# Mutating a nanobody against a cobalamin-dependent protein

The target was a cobalamin-dependent protein from Actinomycetes, or possibly one domain of it.

Target sequence: MSPRRVVLVELARETTATHVARLLRDAGVEVVHAGYLESAEQIVRTVEQEDPDVVGLLGGPPPRGLREALGDVEVAAIGDKTPEEAAEMLAGVRTHTRHTPSDRAR

Starting nanobody, numbered sequentially rather than by an antibody scheme: QVQLQESGGGLVQPGGSLRLSCAASGSNGIFLKWGWYRQAPGKQREQVATIRSNGETKYADSVKGRFTISRDNAKNTVYLQMNSLKPEDTAVYYCNALVATPDNDVETSWGQGTQVTVSS

Every structure and binding outcome here was predicted computationally, and none was measured in an experiment.

## 1. D105I

D105I removed a CDR3 aspartate that lay against target R64 and hydrogen-bonded to its backbone. The predicted change in binding was a decrease, so the starting design stayed. The mutant could not be placed confidently on the target, perhaps because an isoleucine side chain cannot form that hydrogen bond.

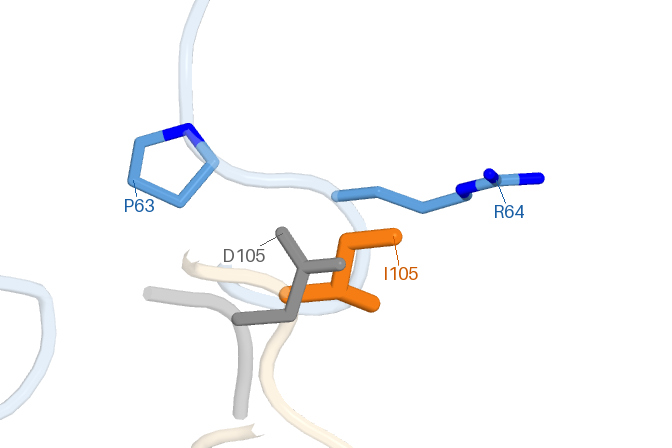
D105I beside target P63 and R64, with the old side chain in gray, the new one in orange and the target's residues in blue. Throughout, dashed lines are the polar contacts of just the one model drawn; some don't hold up in repeat predictions, and the text doesn't count them.

## 2. L32F

L32F enlarged a CDR1 leucine that rested on E41 and V44 in a target helix. In short, binding was likely worse, and leucine was retained. No reliable pose emerged. The rigid aromatic ring may have been too bulky to sit where leucine had.

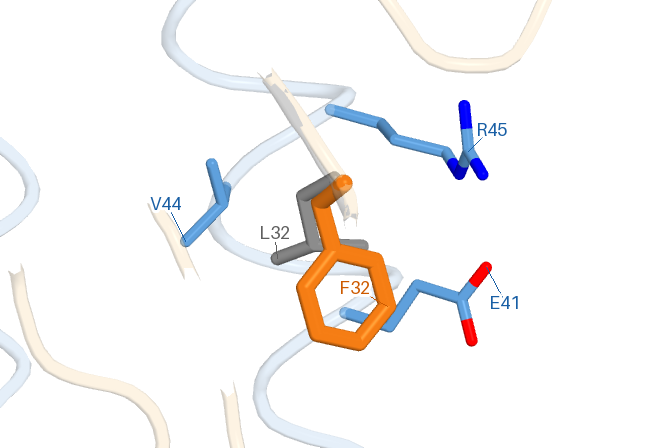
L32F with target E41, V44 and R45.

## 3. I30M+V106D

In CDR1, I30 only grazed target E41. In CDR3, V106 touched target A69 and shared a backbone hydrogen bond with target R64. The I30M+V106D mutant was predicted to be a worse binder than the best design so far and was dropped.

Its placement was uncertain. Putting a charge against the nonpolar A69 was a plausible cost, although the two mutations were not tested separately.

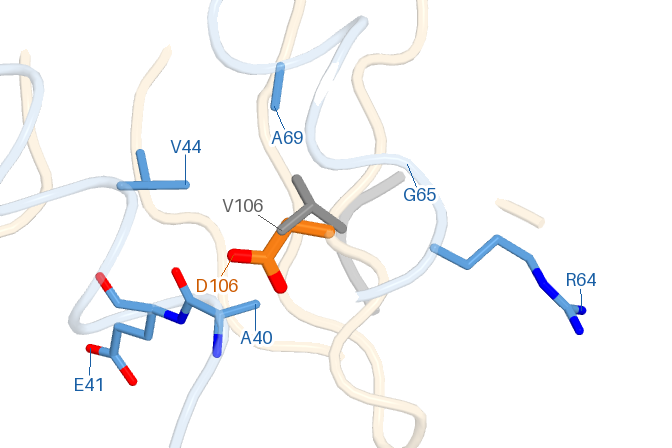
V106D with target A40, E41, V44, R64, G65 and A69.

## 4. L98I

L98I moved the branch point of a CDR3 side chain that sat against target A69. Compared with the best design so far, it was predicted to enhance affinity, and it was carried forward. Isoleucine touched the same alanine, so the contacts did not explain the gain. Its preference for extended backbone shapes may have steadied the base of the loop.

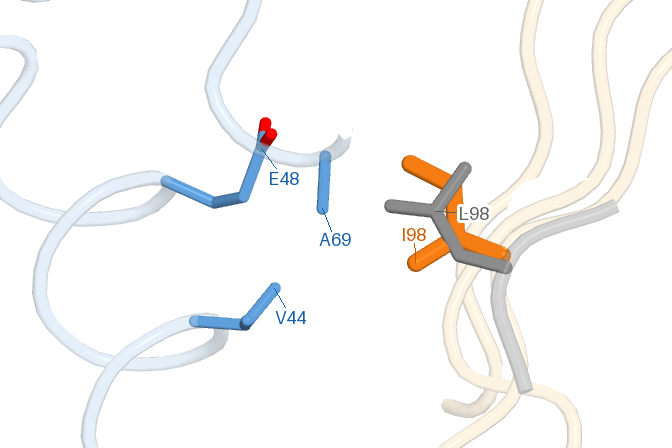
L98I near target V44, E48 and A69.

## 5. T108E

T108E put a negative charge on a CDR3 position that packed against target E68. The prediction came out far worse than for the L98I design, so threonine stayed. No dependable pose was found. With position 108 so close to E68 in this design, repulsion between the glutamates was a likely cause.

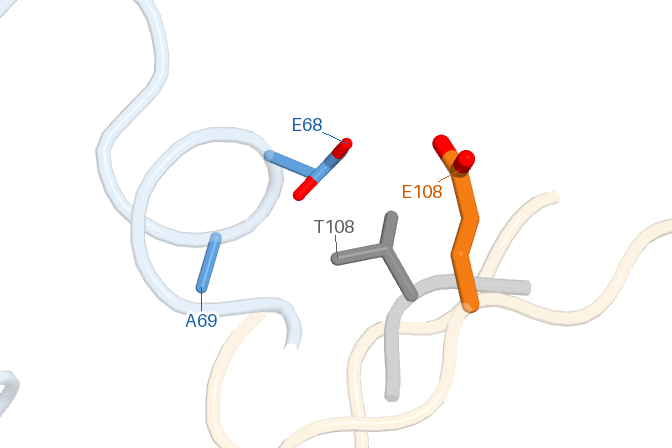
T108E beside target E68 and A69.

## 6. K58W+N104G

K58 in CDR2 had no stable contact with the target. N104 in CDR3 touched target S39 and hydrogen-bonded to the backbone of target A40. Predicted binding for K58W+N104G showed a large increase, and both mutations joined L98I.

The binder shifted its pose. W58 lay against S102, A105 and R106 at the target's C-terminal end, while G104 made a backbone-to-backbone hydrogen bond with A40. Binder K33 gained packing against target R106 and hydrogen bonds to the backbones of target E68 and R106. Binder A100 and T108 lost their packing on target E41 and E68, respectively.

Tryptophan probably supplied a broad new contact surface, and glycine may have let the two backbones approach closely. Neither mutation could be credited alone.

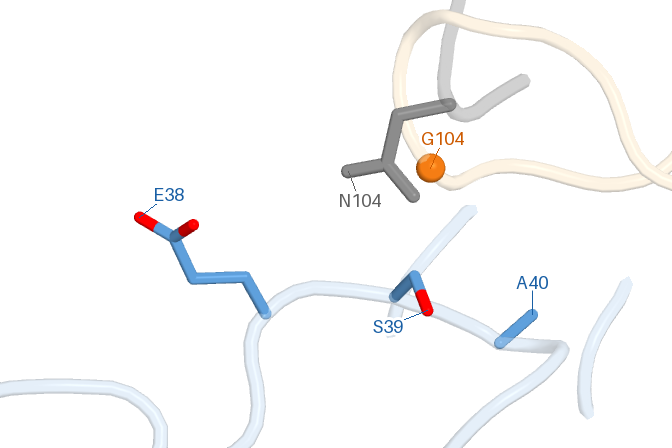
N104G with target E38, S39 and A40.

## 7. R52K

R52K kept the charge of a well-connected CDR2 residue. The arginine formed a salt bridge with target E48, hydrogen-bonded to the backbones of target A69, L70, R104 and A105, and leaned on L70 and A105. Put briefly, weaker binding was expected, and arginine was kept.

Lysine merely touched E48, the pose moved, and binder K33 lost both bonds to the target backbone. Charge alone was apparently insufficient: arginine's flat guanidinium group can donate more hydrogen bonds, over a wider span, than lysine's amine.

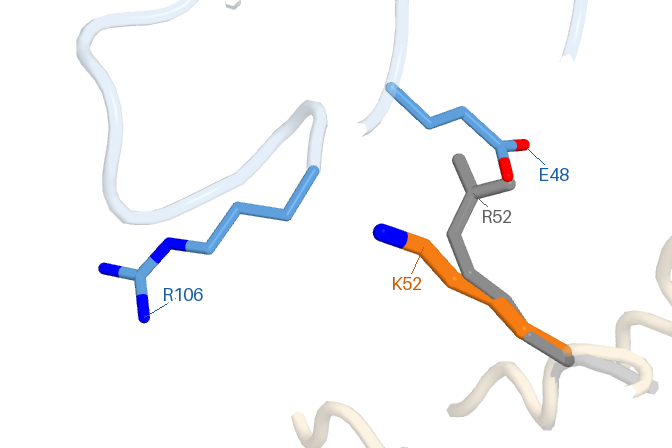
R52K with target E48 and R106.

## 8. D105I

D105I was applied to the design carrying K58W+L98I+N104G. Here the CDR3 aspartate made a salt bridge with target R64, besides touching it and bonding to its backbone. The mutant was modelled as a far worse binder than the best design so far and was discarded. It had no trustworthy pose, suggesting again that a hydrocarbon could not replace the polar partner of R64.

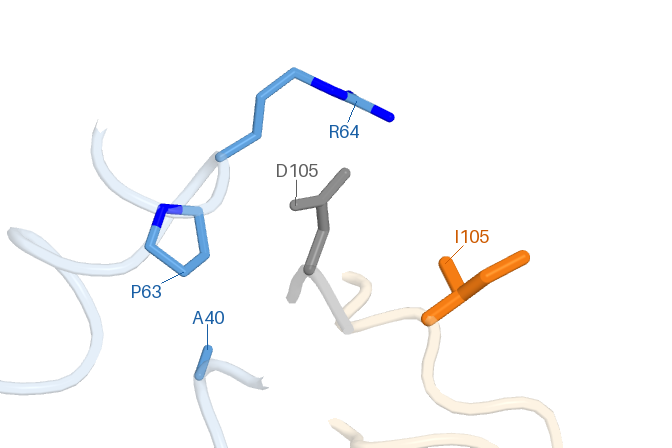
D105I near target A40, P63 and R64.

## 9. K33T+T50N

K33 in CDR1 bonded to the backbones of target E68 and R106 and lay along the latter. T50 in CDR2 rested on target A105 and R106. Relative to the best design so far, K33T+T50N was predicted to reduce affinity sharply, and neither mutation was kept.

In a shifted pose, T33 hydrogen-bonded to target E48, and N50 hardly reached R106. Binder Q47 lost its hydrogen bond to R106, and binder R52 lost its salt bridge to E48. Together, the mutations seemed to loosen the network around the target's C-terminal end.

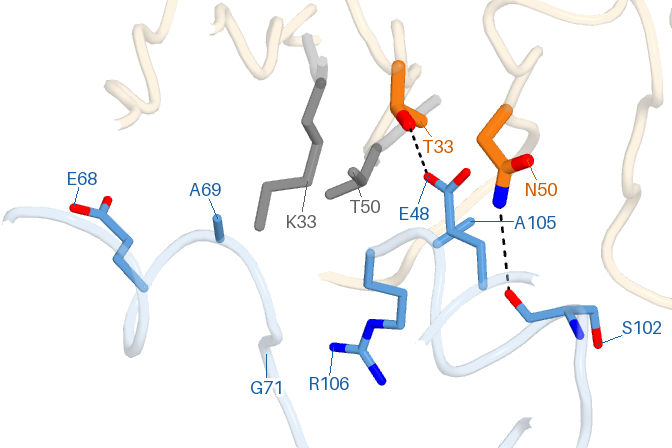
K33T+T50N with target residues including E48, E68, A105 and R106.

## 10. G104S

G104S added a small polar side chain to the CDR3 glycine whose backbone bonded to that of target A40. The computed result was far worse, so glycine stayed. The complex could not be modelled with confidence. Serine may have crowded the target or disfavored a loop shape available to glycine.

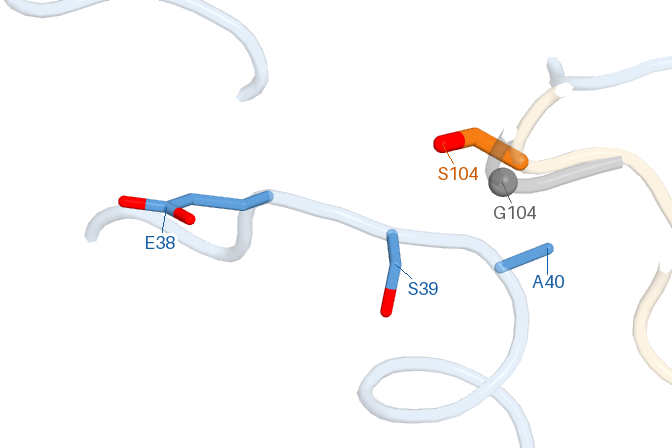
G104S beside target E38, S39 and A40.

## 11. W58F+I98V

W58F+I98V shrank two side chains. W58 in CDR2 covered target S102, A105 and R106, and I98 in CDR3 touched target E68 and A69. Predicted binding decreased, and the pair was set aside.

F58 only brushed A105 and R106, while V98 retained just A69. Hydrogen bonds from binder K33 to E68 and from binder Q47 to R106 also disappeared. Some packing was gained elsewhere, but it probably did not offset these losses. Each mutation's share remained unknown.

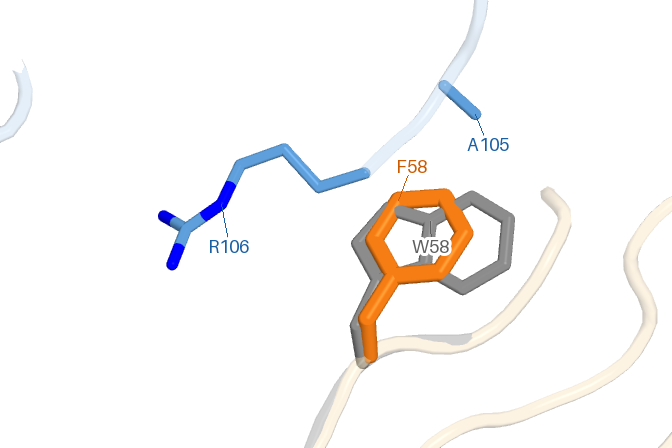
W58F with target A105 and R106.

## 12. G104A

G104A added a single methyl group where CDR3 made its backbone hydrogen bond with target A40. In short, binding was predicted to be much worse, and glycine was retained. As with serine, no convincing pose emerged. Since polar and nonpolar replacements both failed, this position probably needed glycine's small size or backbone freedom.

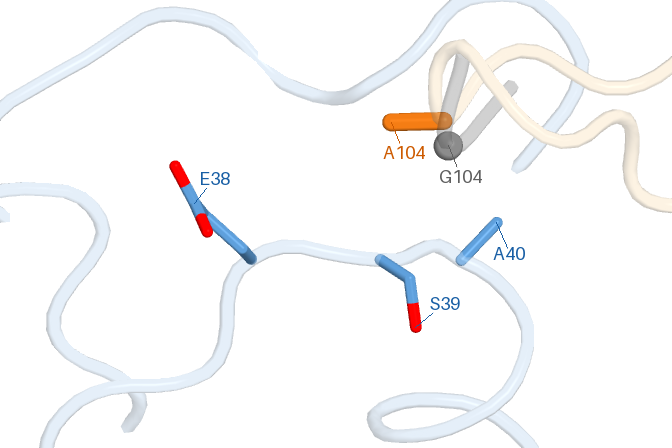
G104A beside target E38, S39 and A40.

## 13. V106A

V106A trimmed a CDR3 valine that now rested on target G65 and still shared a backbone hydrogen bond with target R64. The mutant was predicted to be a better binder than the best design so far and took its place.

Alanine kept both interactions, so the contacts left the gain unexplained. The smaller side chain may simply have fitted more easily against the target loop.

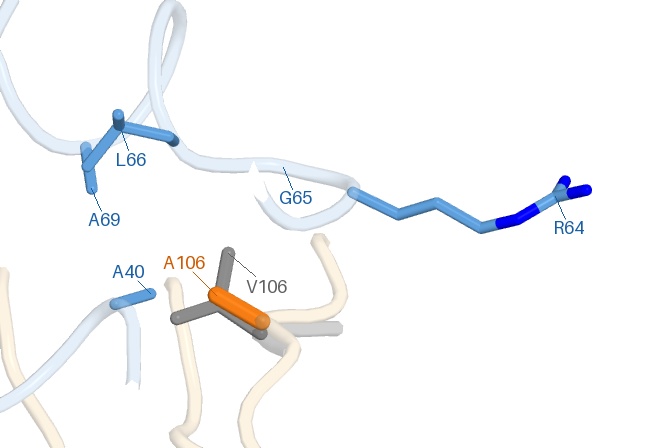
V106A with target A40, R64, G65, L66 and A69.

## 14. K33P

K33P replaced the CDR1 lysine that touched target R106 and bonded to the backbones of target E68 and R106. Compared with the best design so far, it was predicted to reduce affinity greatly and was rejected. The binder's position became uncertain. Proline lacks lysine's reach and hydrogen-bond donors, and its ring may also have distorted the local backbone.

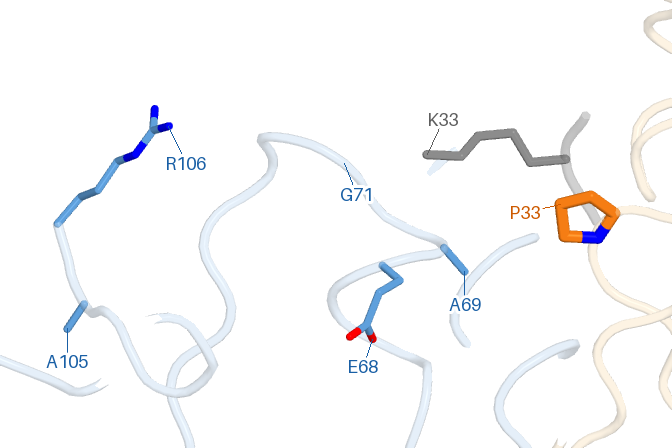
K33P with target E68, A69, G71, A105 and R106.

## 15. I30T

I30T put a smaller, polar residue at a CDR1 position that lay against target E41. Predicted binding came out about equivalent, and the best design so far was unchanged. Threonine still touched E41, and binder A100 gained a contact with it too. Either branched side chain seemed adequate here.

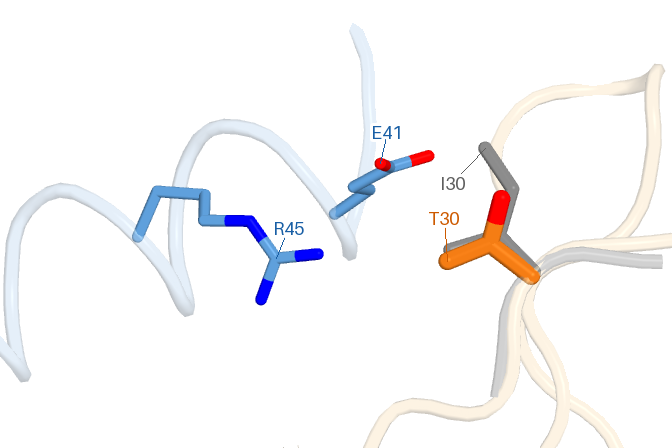
I30T near target E41 and R45.

## 16. T108E

T108E was applied to a design in which this CDR3 threonine only grazed target E68. The predicted change in binding was essentially none, and threonine stayed.

The new glutamate sat near the like charge of E68 without an evident penalty. Position 108 had stopped packing there in mutant 6, which probably left room for a mutation that had been very costly in mutant 5.

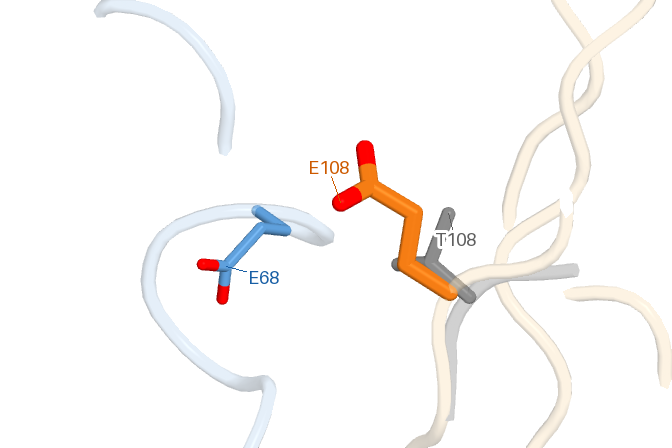
T108E beside target E68.

## The final design and what the target favored

The best design overall carried K58W+L98I+N104G+V106A. It was predicted to bind far better than the starting nanobody, with a confidently modelled interface.

Final sequence: QVQLQESGGGLVQPGGSLRLSCAASGSNGIFLKWGWYRQAPGKQREQVATIRSNGETWYADSVKGRFTISRDNAKNTVYLQMNSLKPEDTAVYYCNAIVATPDGDAETSWGQGTQVTVSS

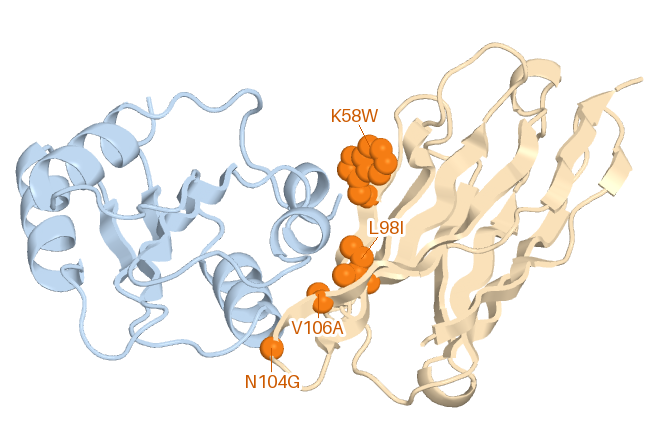
The whole final complex, with the target in pale blue, the binder in pale orange and the side chains that differ from the start as orange spheres.

The predictions favored a binder that held the target's C-terminal end with long, positively charged hydrogen-bond donors and a broad aromatic ring. That meant lysine at 33, arginine at 52, which also paired with target E48, and tryptophan at 58, with support from binder Q47 and T50. The evidence for tryptophan came only from paired mutations.

In CDR3, they favored isoleucine at 98 against target E68 and A69, glycine at 104 against the backbone of target A40, aspartate at 105 beside target R64, and a small alanine at 106 against target G65.

They argued against phenylalanine in place of binder L32, proline at 33, lysine at 52, even a small side chain at 104, and isoleucine at 105. Binder position 30 accepted threonine, while position 108 tolerated a negative charge only in a design where it no longer packed against target E68.